Fitting a minibinder to MobB from Hippea

How does a small helical protein grip a surface that is partly greasy and partly polar? This site on molybdopterin-guanine dinucleotide biosynthesis protein B (MobB) from Hippea combines an aromatic helix face with loops that expose backbone groups and an acidic side chain. Covering carbon is generally favorable, but a polar group stripped of its water needs a new partner.

Target sequence: MRPFFIGFVGHSGMGKTTLIEKLIKRFSQDGYVVGAIKHDAHEFEIDYPGKDSYRMKHAGAKRVVLSSAQKFALIEDRDEEKDLDQIKELFDDCDIVFVEGYKLGDIVKIEVHRKEKGDNLLINQGVENIVAVASDEKLNLPVKCFDIDGIDGLVSFIKTFLKHNENT

Starting binder, 69 residues: SRKERVKLLIEYMKKLAKNSKGKKKEDYKEAAKLLEELEKGKITLEEAAEIAKKGGLKTLYYYLVIVLP

Computed backbone of the complex, before any changes:
Amino acid sequence: MRPFFIGFVGHSGMGKTTLIEKLIKRFSQDGYVVGAIKHDAHEFEIDYPGKDSYRMKHAGAKRVVLSSAQKFALIEDRDEEKDLDQIKELFDDCDIVFVEGYKLGDIVKIEVHRKEKGDNLLINQGVENIVAVASDEKLNLPVKCFDIDGIDGLVSFIKTFLKHNENT
Amino acid sequence: SRKERVKLLIEYMKKLAKNSKGKKKEDYKEAAKLLEELEKGKITLEEAAEIAKKGGLKTLYYYLVIVLP
């Protein structure tokens, strides 16, 4: 069975990462092998000055690998961004992968919304594959609207996709 | 209501068709037509889901079997 990928899209500051954290904890507790992907549109740094890997990378190494019995990490410069299909190949041993971002990616998505953005919803702007909205308000939508602060409904909804994915 | 959500889903499929090219555009147009038949009572939800599955309209299939019910 290939892993199921589900995206979380919405404007900055809407609580996507917090929602994904809660979902990772819940699905892991339920015995799923869980992966995560974050699309960062800006430059990012996940290492710290003074660490060996940071020193090696900033001395000019194109690629640095950290490897141990417990963890594997890779940091590399790229001329072109990996596409989502290439990144998905890293998750063959996962049951479900939560994806923050990739608004234009060919995956099913949940839109994360708060009332402070009003009717500026991505589903109304023609963003593809939105199957639900998580919000702090009730909305008139072609899809179900779930409470962003209580995840039980979303968990059950996402598990329904896993069942259909297993049977195809 | 489900009837209202089907109408909104038709509008969403039409918007996606307008914003798409090639096979995606034709698939979204086909999805909108199938949902219109469902709205008019010409087919059942189960019939629409089978047509979507046979036609390879995977996103529409998810809407019919997971989102709308």

All structures and binding outcomes here are computer predictions rather than measurements.

Phe4 and residues numbered above 100 belong to the target, and the rest to the binder. At the start, the binder's helix 1 lies along target loops, helix 2 reaches Glu128, and helix 4 meets the patch around Val131, Phe157 and Phe161. Each mutant is made from, and compared with, the best design so far, called the parent sequence.

1. Swapped into the parent sequence, Y28N+Y63W+I66Y+V67I sharply impairs predicted binding. Asn28 gives up the hydrogen bond that Tyr28 makes to Glu128. On helix 4, Trp63 keeps a bond to the Ile130 backbone, but Tyr66 loses Phe157 and Thr160, and Ile67 retains only Val131. The binder shifts, and Tyr12 lets go of the Val127 and Asn129 backbone. Enlarging these helix 4 side chains together may keep it from seating.

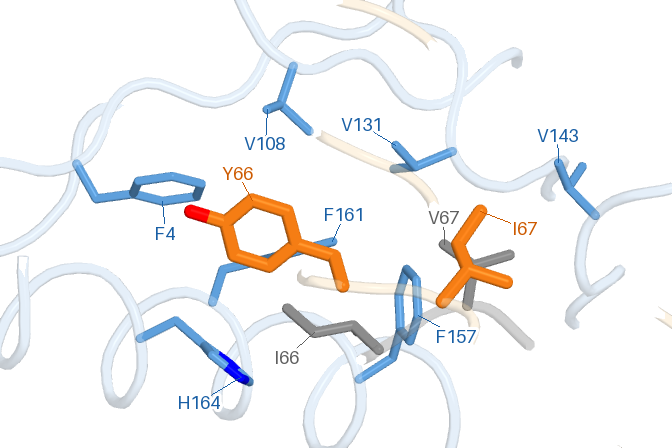
I66Y and V67I near Val131, Phe157 and Phe161, with old side chains in gray, new ones in orange and target residues in blue. Dashes in these pictures mark polar contacts in a single prediction; the description keeps to bonds found in a majority of the models.

2. The R5W+Y63T+V65L+P69E mutant is modelled as a much weaker binder than the parent sequence. Trp5 adds a hydrogen bond to the Pro142 backbone, Leu65 spreads onto Thr160 and Phe161, and Glu69 meets Thr160. However, little Thr63 lacks the tyrosine's bond to Ile130 and only grazes Val131, while Leu8 and Leu9 lose packing. The additions apparently cannot make up for those losses.

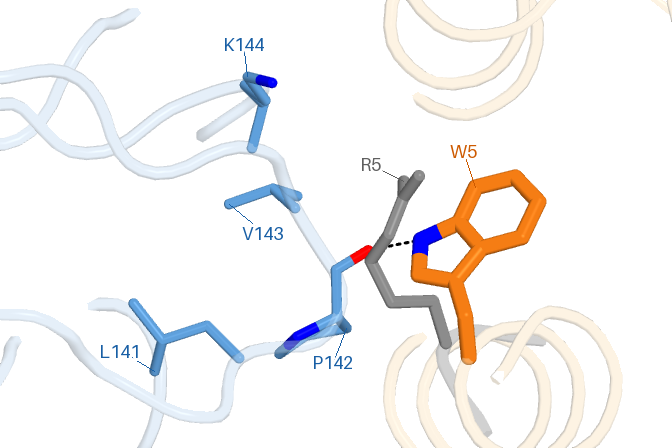
R5W beside target residues Leu141, Pro142 and Val143.

3. Next is L16K+Y62D+Y63H+I66T, and the predicted verdict is a severely impaired binder. No reliable bound structure emerges, so we can reason only from the old contacts. Tyr62 and Ile66 both rest on Phe161, and Tyr63 covers Ile130 and Val131. Smaller, more polar replacements, including a charged aspartate, probably suit this greasy surface poorly.

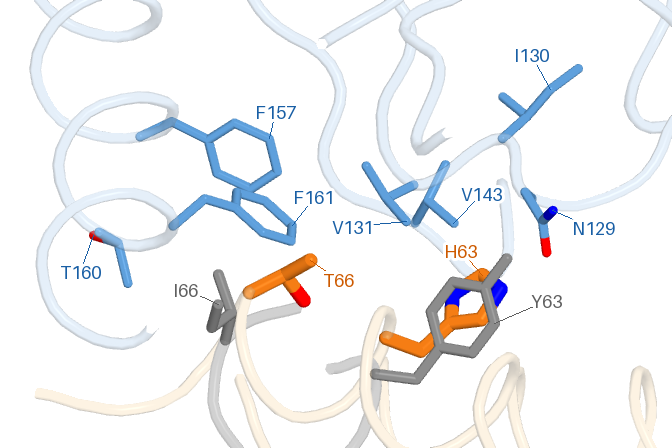
I66T and Y63H with target residues Ile130, Val131, Phe157 and Phe161.

4. For L8M+K15L+T59V+Y62F, the model expects binding to rise, and this mutant becomes the parent sequence. Met8 covers the same Asn140 to Pro142 stretch as leucine. Leu15 stays on Gly126 but forfeits lysine's bond to the Asn124 backbone, and Val59 rests on Asn129 without threonine's hydrogen bond. Phe62 keeps Val108 and Phe161, while Tyr61 gains His164. Shedding polar groups may make the interface cheaper to bury, though no single mutation can take the credit.

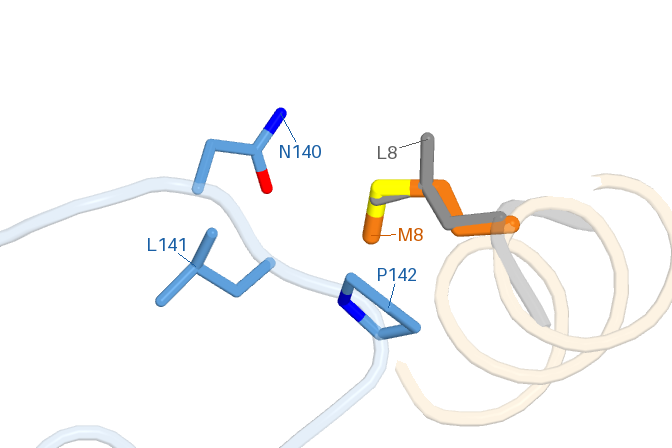
L8M against target residues Asn140, Leu141 and Pro142.

5. Introducing Y12F+K24N+V59T+P69D greatly weakens predicted binding, and the model cannot place the binder with confidence. In the parent sequence, Tyr12 hydrogen-bonds to the backbone of Val127, Asn129 and Ile130, and Lys24 forms a salt bridge with Glu128. Phenylalanine lacks the hydroxyl and asparagine the charge, making these likelier causes than the return to the original Thr59 or the change at the tail.

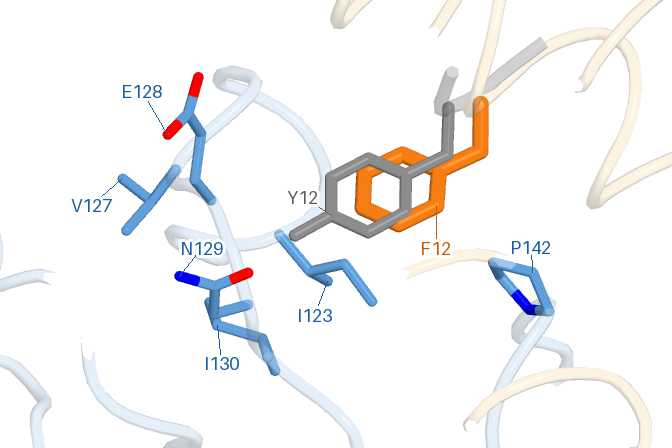
Y12F beside target residues Ile123, Val127, Asn129 and Ile130.

6. Built from the parent sequence, K58R+P69G is computed to be the weaker binder. Lys58 only brushes Asn165, and arginine does no more than brush Asn167 and Thr168. Gly69 loses proline's faint touch on Lys144, and Val67 slips off Phe157. A flexible glycine might loosen the end of helix 4, but these small contact changes offer no firm explanation.

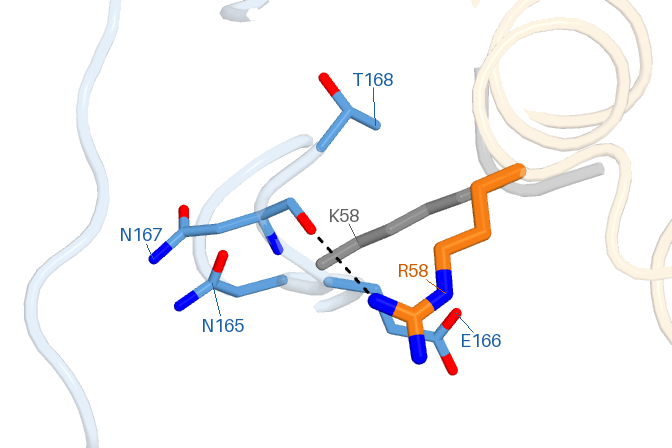
K58R near target residues Asn165, Asn167 and Thr168.

7. With Y12E+L16F+I66M+V67A, the computed verdict is a far poorer binder, with no trustworthy complex to inspect. Glutamate would put a negative charge where Tyr12 meets Ile123 and the loop backbone, close to acidic Glu128. Alanine would also cover less of the Val131, Val143 and Phe157 surface than Val67 does. Either could hurt, and the effects of Phe16 and Met66 cannot be separated out.

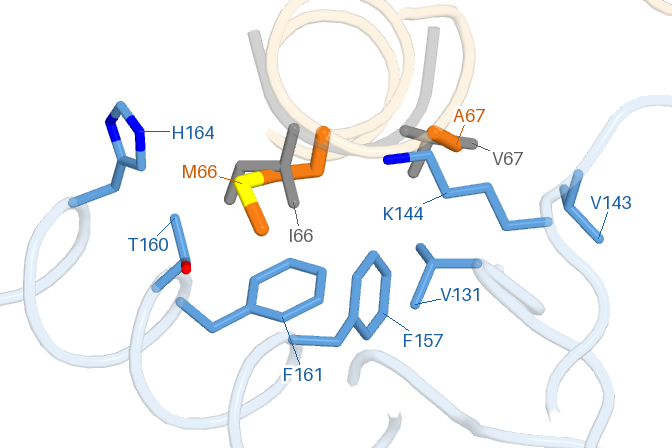
I66M and V67A with target residues Val131, Val143, Phe157 and Phe161.

8. For L9V+Y12Q, expected binding falls steeply. Val9 still sits on Pro142, as leucine does. Gln12 finds the Ile123 backbone, but loses tyrosine's packing there and its bonds to Val127, Asn129 and Ile130. Tyr63 also stops packing on Ile130 and Val131. Being able to hydrogen-bond seems insufficient at position 12, where reach and shape probably matter too.

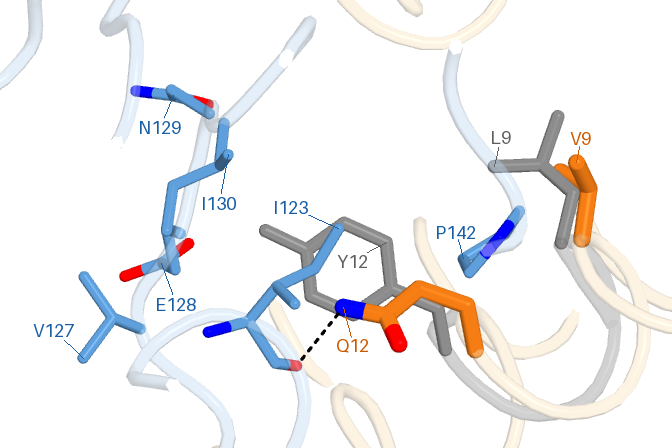
Y12Q and L9V with target residues Ile123, Val127, Ile130 and Pro142.

9. Placed in the parent sequence, N19Q+V59A reduces predicted binding. The longer Gln19 turns a glancing contact with Gly126 into packing and a bond to its backbone, and the Pro69 backbone gains a bond to Lys144. But Ala59 scarcely reaches Asn129, which valine covers, and along helix 4, Tyr61 loses His164, Phe62 loses Val108 and Val67 loses Phe157. The lost packing plausibly outweighs the new bonds.

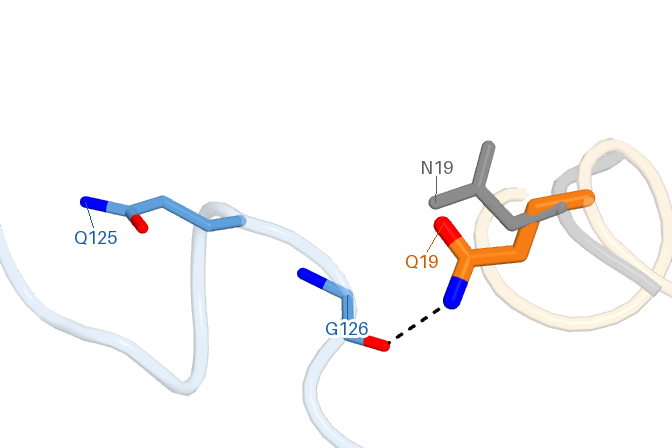
N19Q beside target residues Gln125 and Gly126.

10. The Y12F+L15K mutant is predicted to bind far more weakly than the parent sequence. Lys15 trades leucine's packing on Gly126 for its original bond to the Asn124 backbone. Phe12, without a hydroxyl, loses the loop hydrogen bonds and merely skims Ile123, while Leu16 leaves Glu128. Since the starting design accommodates Lys15, the missing hydroxyl is the stronger suspect.

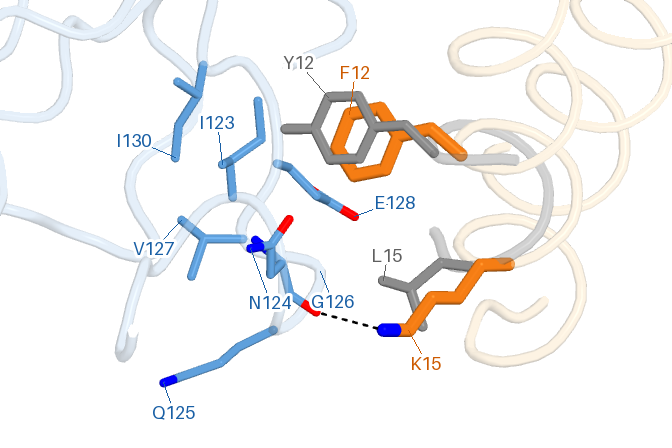
Y12F and L15K with target residues Ile123, Asn124, Gly126 and Val127.

11. For E37K+K40S+K53R+L64F, the predicted verdict is an improved binder, and it takes over as the parent sequence. None of these positions, spread over helices 2 to 4, touches the target consistently before or after. Val67 even loses Phe157, so that loss need not be costly. The mutated residues' contacts do not explain the gain, which might come from the binder's own packing or charge.

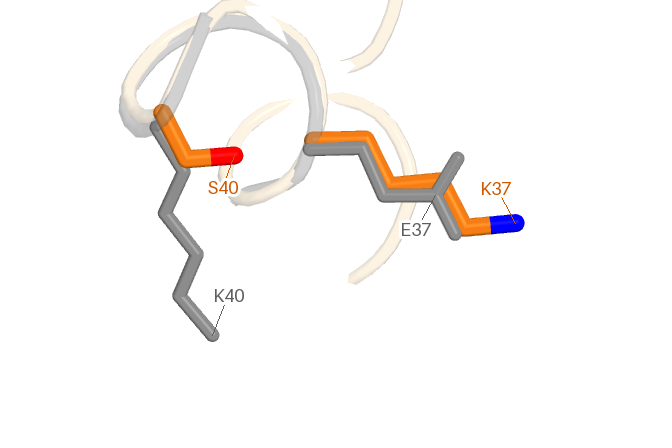
E37K and K40S, with no target residue close enough to be drawn.

12. For Y12H+I66T, the model expects a large drop in binding. His12 packs on Ile123 and Pro142 but makes none of tyrosine's bonds to the loop. Thr66 keeps Thr160 and Phe161 and bonds to Lys144 through its backbone, yet loses Phe157 and His164. Arg53 and Tyr61 pick up Asn167, while Lys58 loses a bond it now makes to Asn165 in the parent sequence. Both the shorter ring at 12 and the polar group at 66 could contribute.

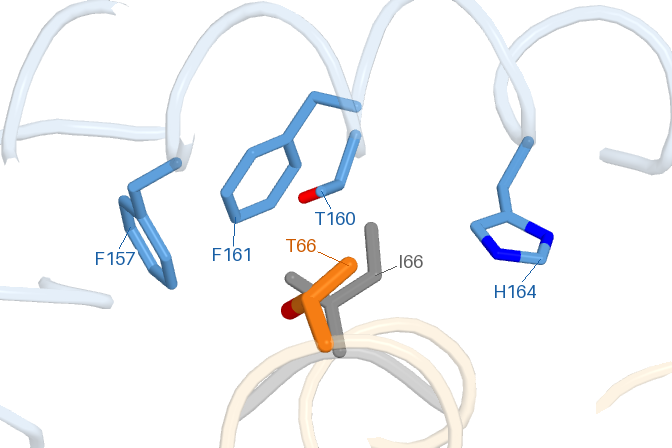
I66T facing target residues Phe157, Thr160, Phe161 and His164.

13. Making R5I+L15I+Y28R+F62Q heavily impairs modelled binding and leaves no dependable bound arrangement. Glutamine replaces the ring lying on Val108 and Phe161 with a polar amide, and arginine replaces the tyrosine that packs on and bonds to Glu128. The isoleucines, at positions facing Pro142 and Gly126, branch close to the backbone and suit a helix less well. Any of these could be responsible.

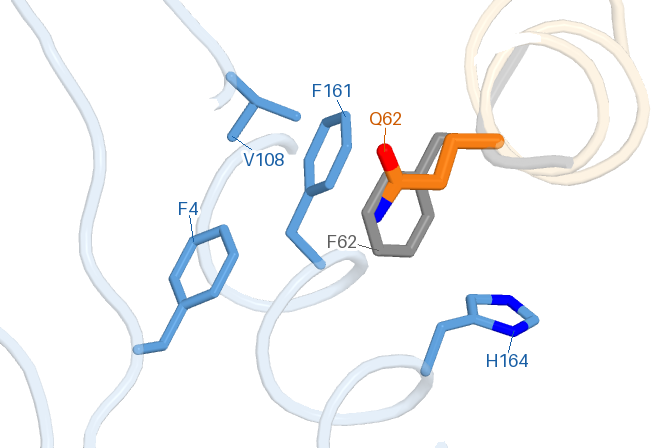
F62Q with target residues Phe4, Val108, Phe161 and His164.

14. The K24Q+Y28F+K58E+I66K mutant is expected to be much the weaker binder, again without a credible complex. Gln24 cannot form a salt bridge with Glu128, and the Phe28 ring cannot hydrogen-bond to it. Glu58 reverses the charge beside Asn165, and Lys66 would bring a charge onto Phe157 and Phe161. Polar and greasy contacts probably suffer together.

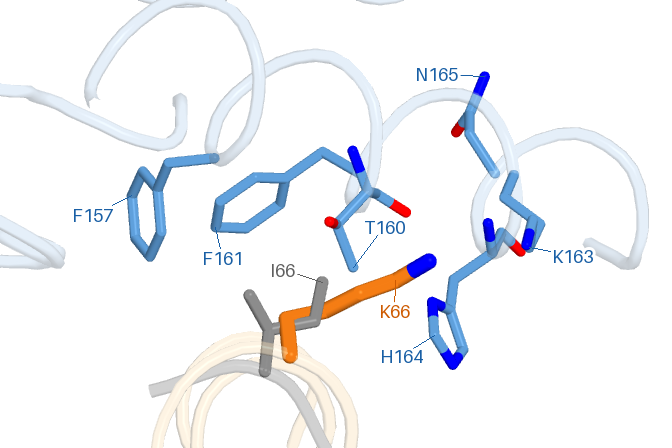
I66K laid onto the earlier design's pose, near target residues Phe157, Phe161 and His164.

15. For R5V+K58Q, the computed verdict is an impaired binder. Val5 still packs on Pro142, as arginine does, but Gln58 loses lysine's hydrogen bond to Asn165 and only just reaches Thr168. That bond is the visible loss, although both mutations also remove a positive charge, and valine may weaken helix 1.

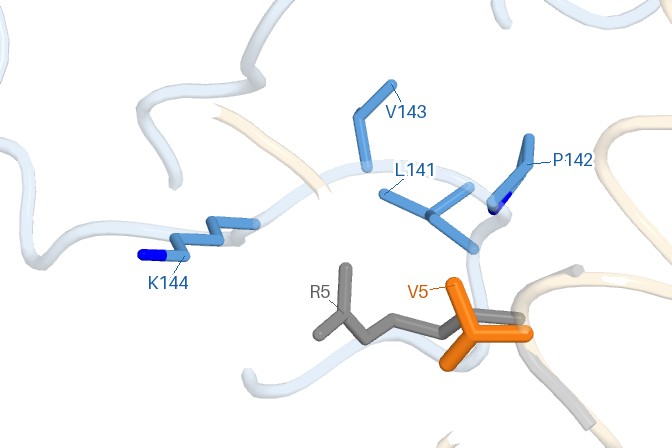
R5V beside target residues Leu141, Pro142 and Val143.

16. For K58R+I66V, the model expects binding to strengthen, and both mutations are kept. Arg58 retains the bond to Asn165 and now also bonds to and packs on Thr168. The smaller Val66 holds Phe157, Thr160 and Phe161 but releases His164, which Phe62 picks up, while Tyr61 bonds to Asn167. K58R also appears in the weaker mutant 6, so any benefit from arginine seems to depend on its surroundings.

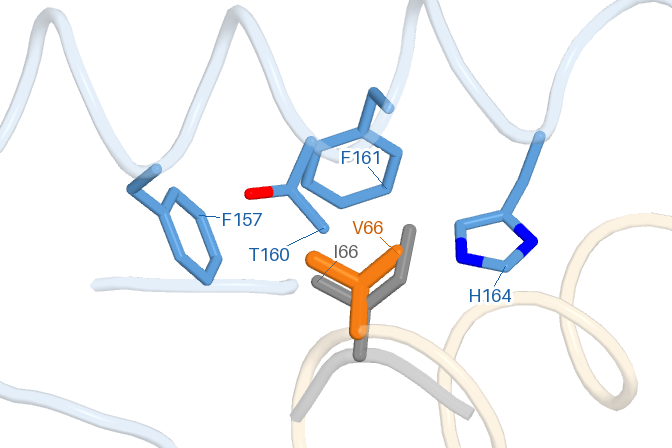
I66V facing target residues Phe157, Thr160, Phe161 and His164.

The best design overall is mutant 16, which also inherits the mutations of mutants 4 and 11. Its interface is modelled with confidence, and it is predicted to bind far better than the start.

Final sequence: SRKERVKMLIEYMKLLAKNSKGKKKEDYKEAAKLLEKLESGKITLEEAAEIARKGGLRVLYFYFVVVLP

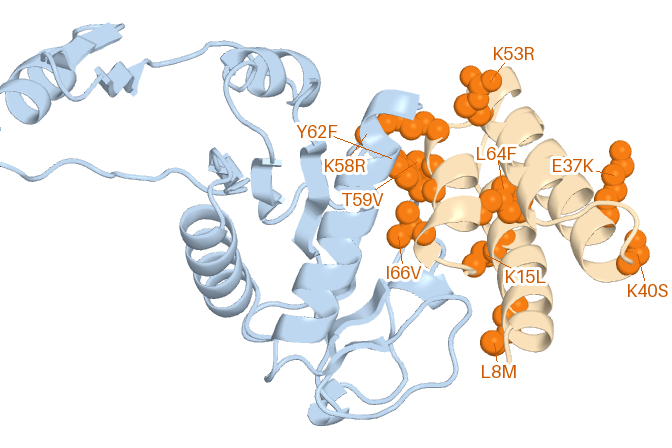
The final complex, with the target in pale blue, the binder in pale orange and side chains that differ from the start as orange spheres.

So what does this target want? The predictions favor a tyrosine at binder position 12, with its ring on Ile123 and its hydroxyl reaching the backbone of Val127, Asn129 and Ile130. Every mutant that replaces it fares far worse, though each carries other mutations too. They likewise favor keeping Tyr63 against Ile130 and Val131, and Lys24 and Tyr28 as partners for Glu128.

Around these, the model prefers nonpolar packing: Met8 and Leu9 on Pro142, Leu15 and Leu16 on Gly126, and Val59 on Val108 and Asn129. The greasy patch suits an aromatic ring at 62, against Phe4, Val108 and Phe161, and compact aliphatic side chains at 66 and 67. At the target's polar tail, the favored design offers a long, positive hydrogen-bond donor at 58, alongside Tyr61.

The predictions argue against polar or charged groups at 62 and 66, enlarging 63, 66 and 67 together, stripping Glu128 of its partners, and giving up central packing for extra hydrogen bonds at the rim.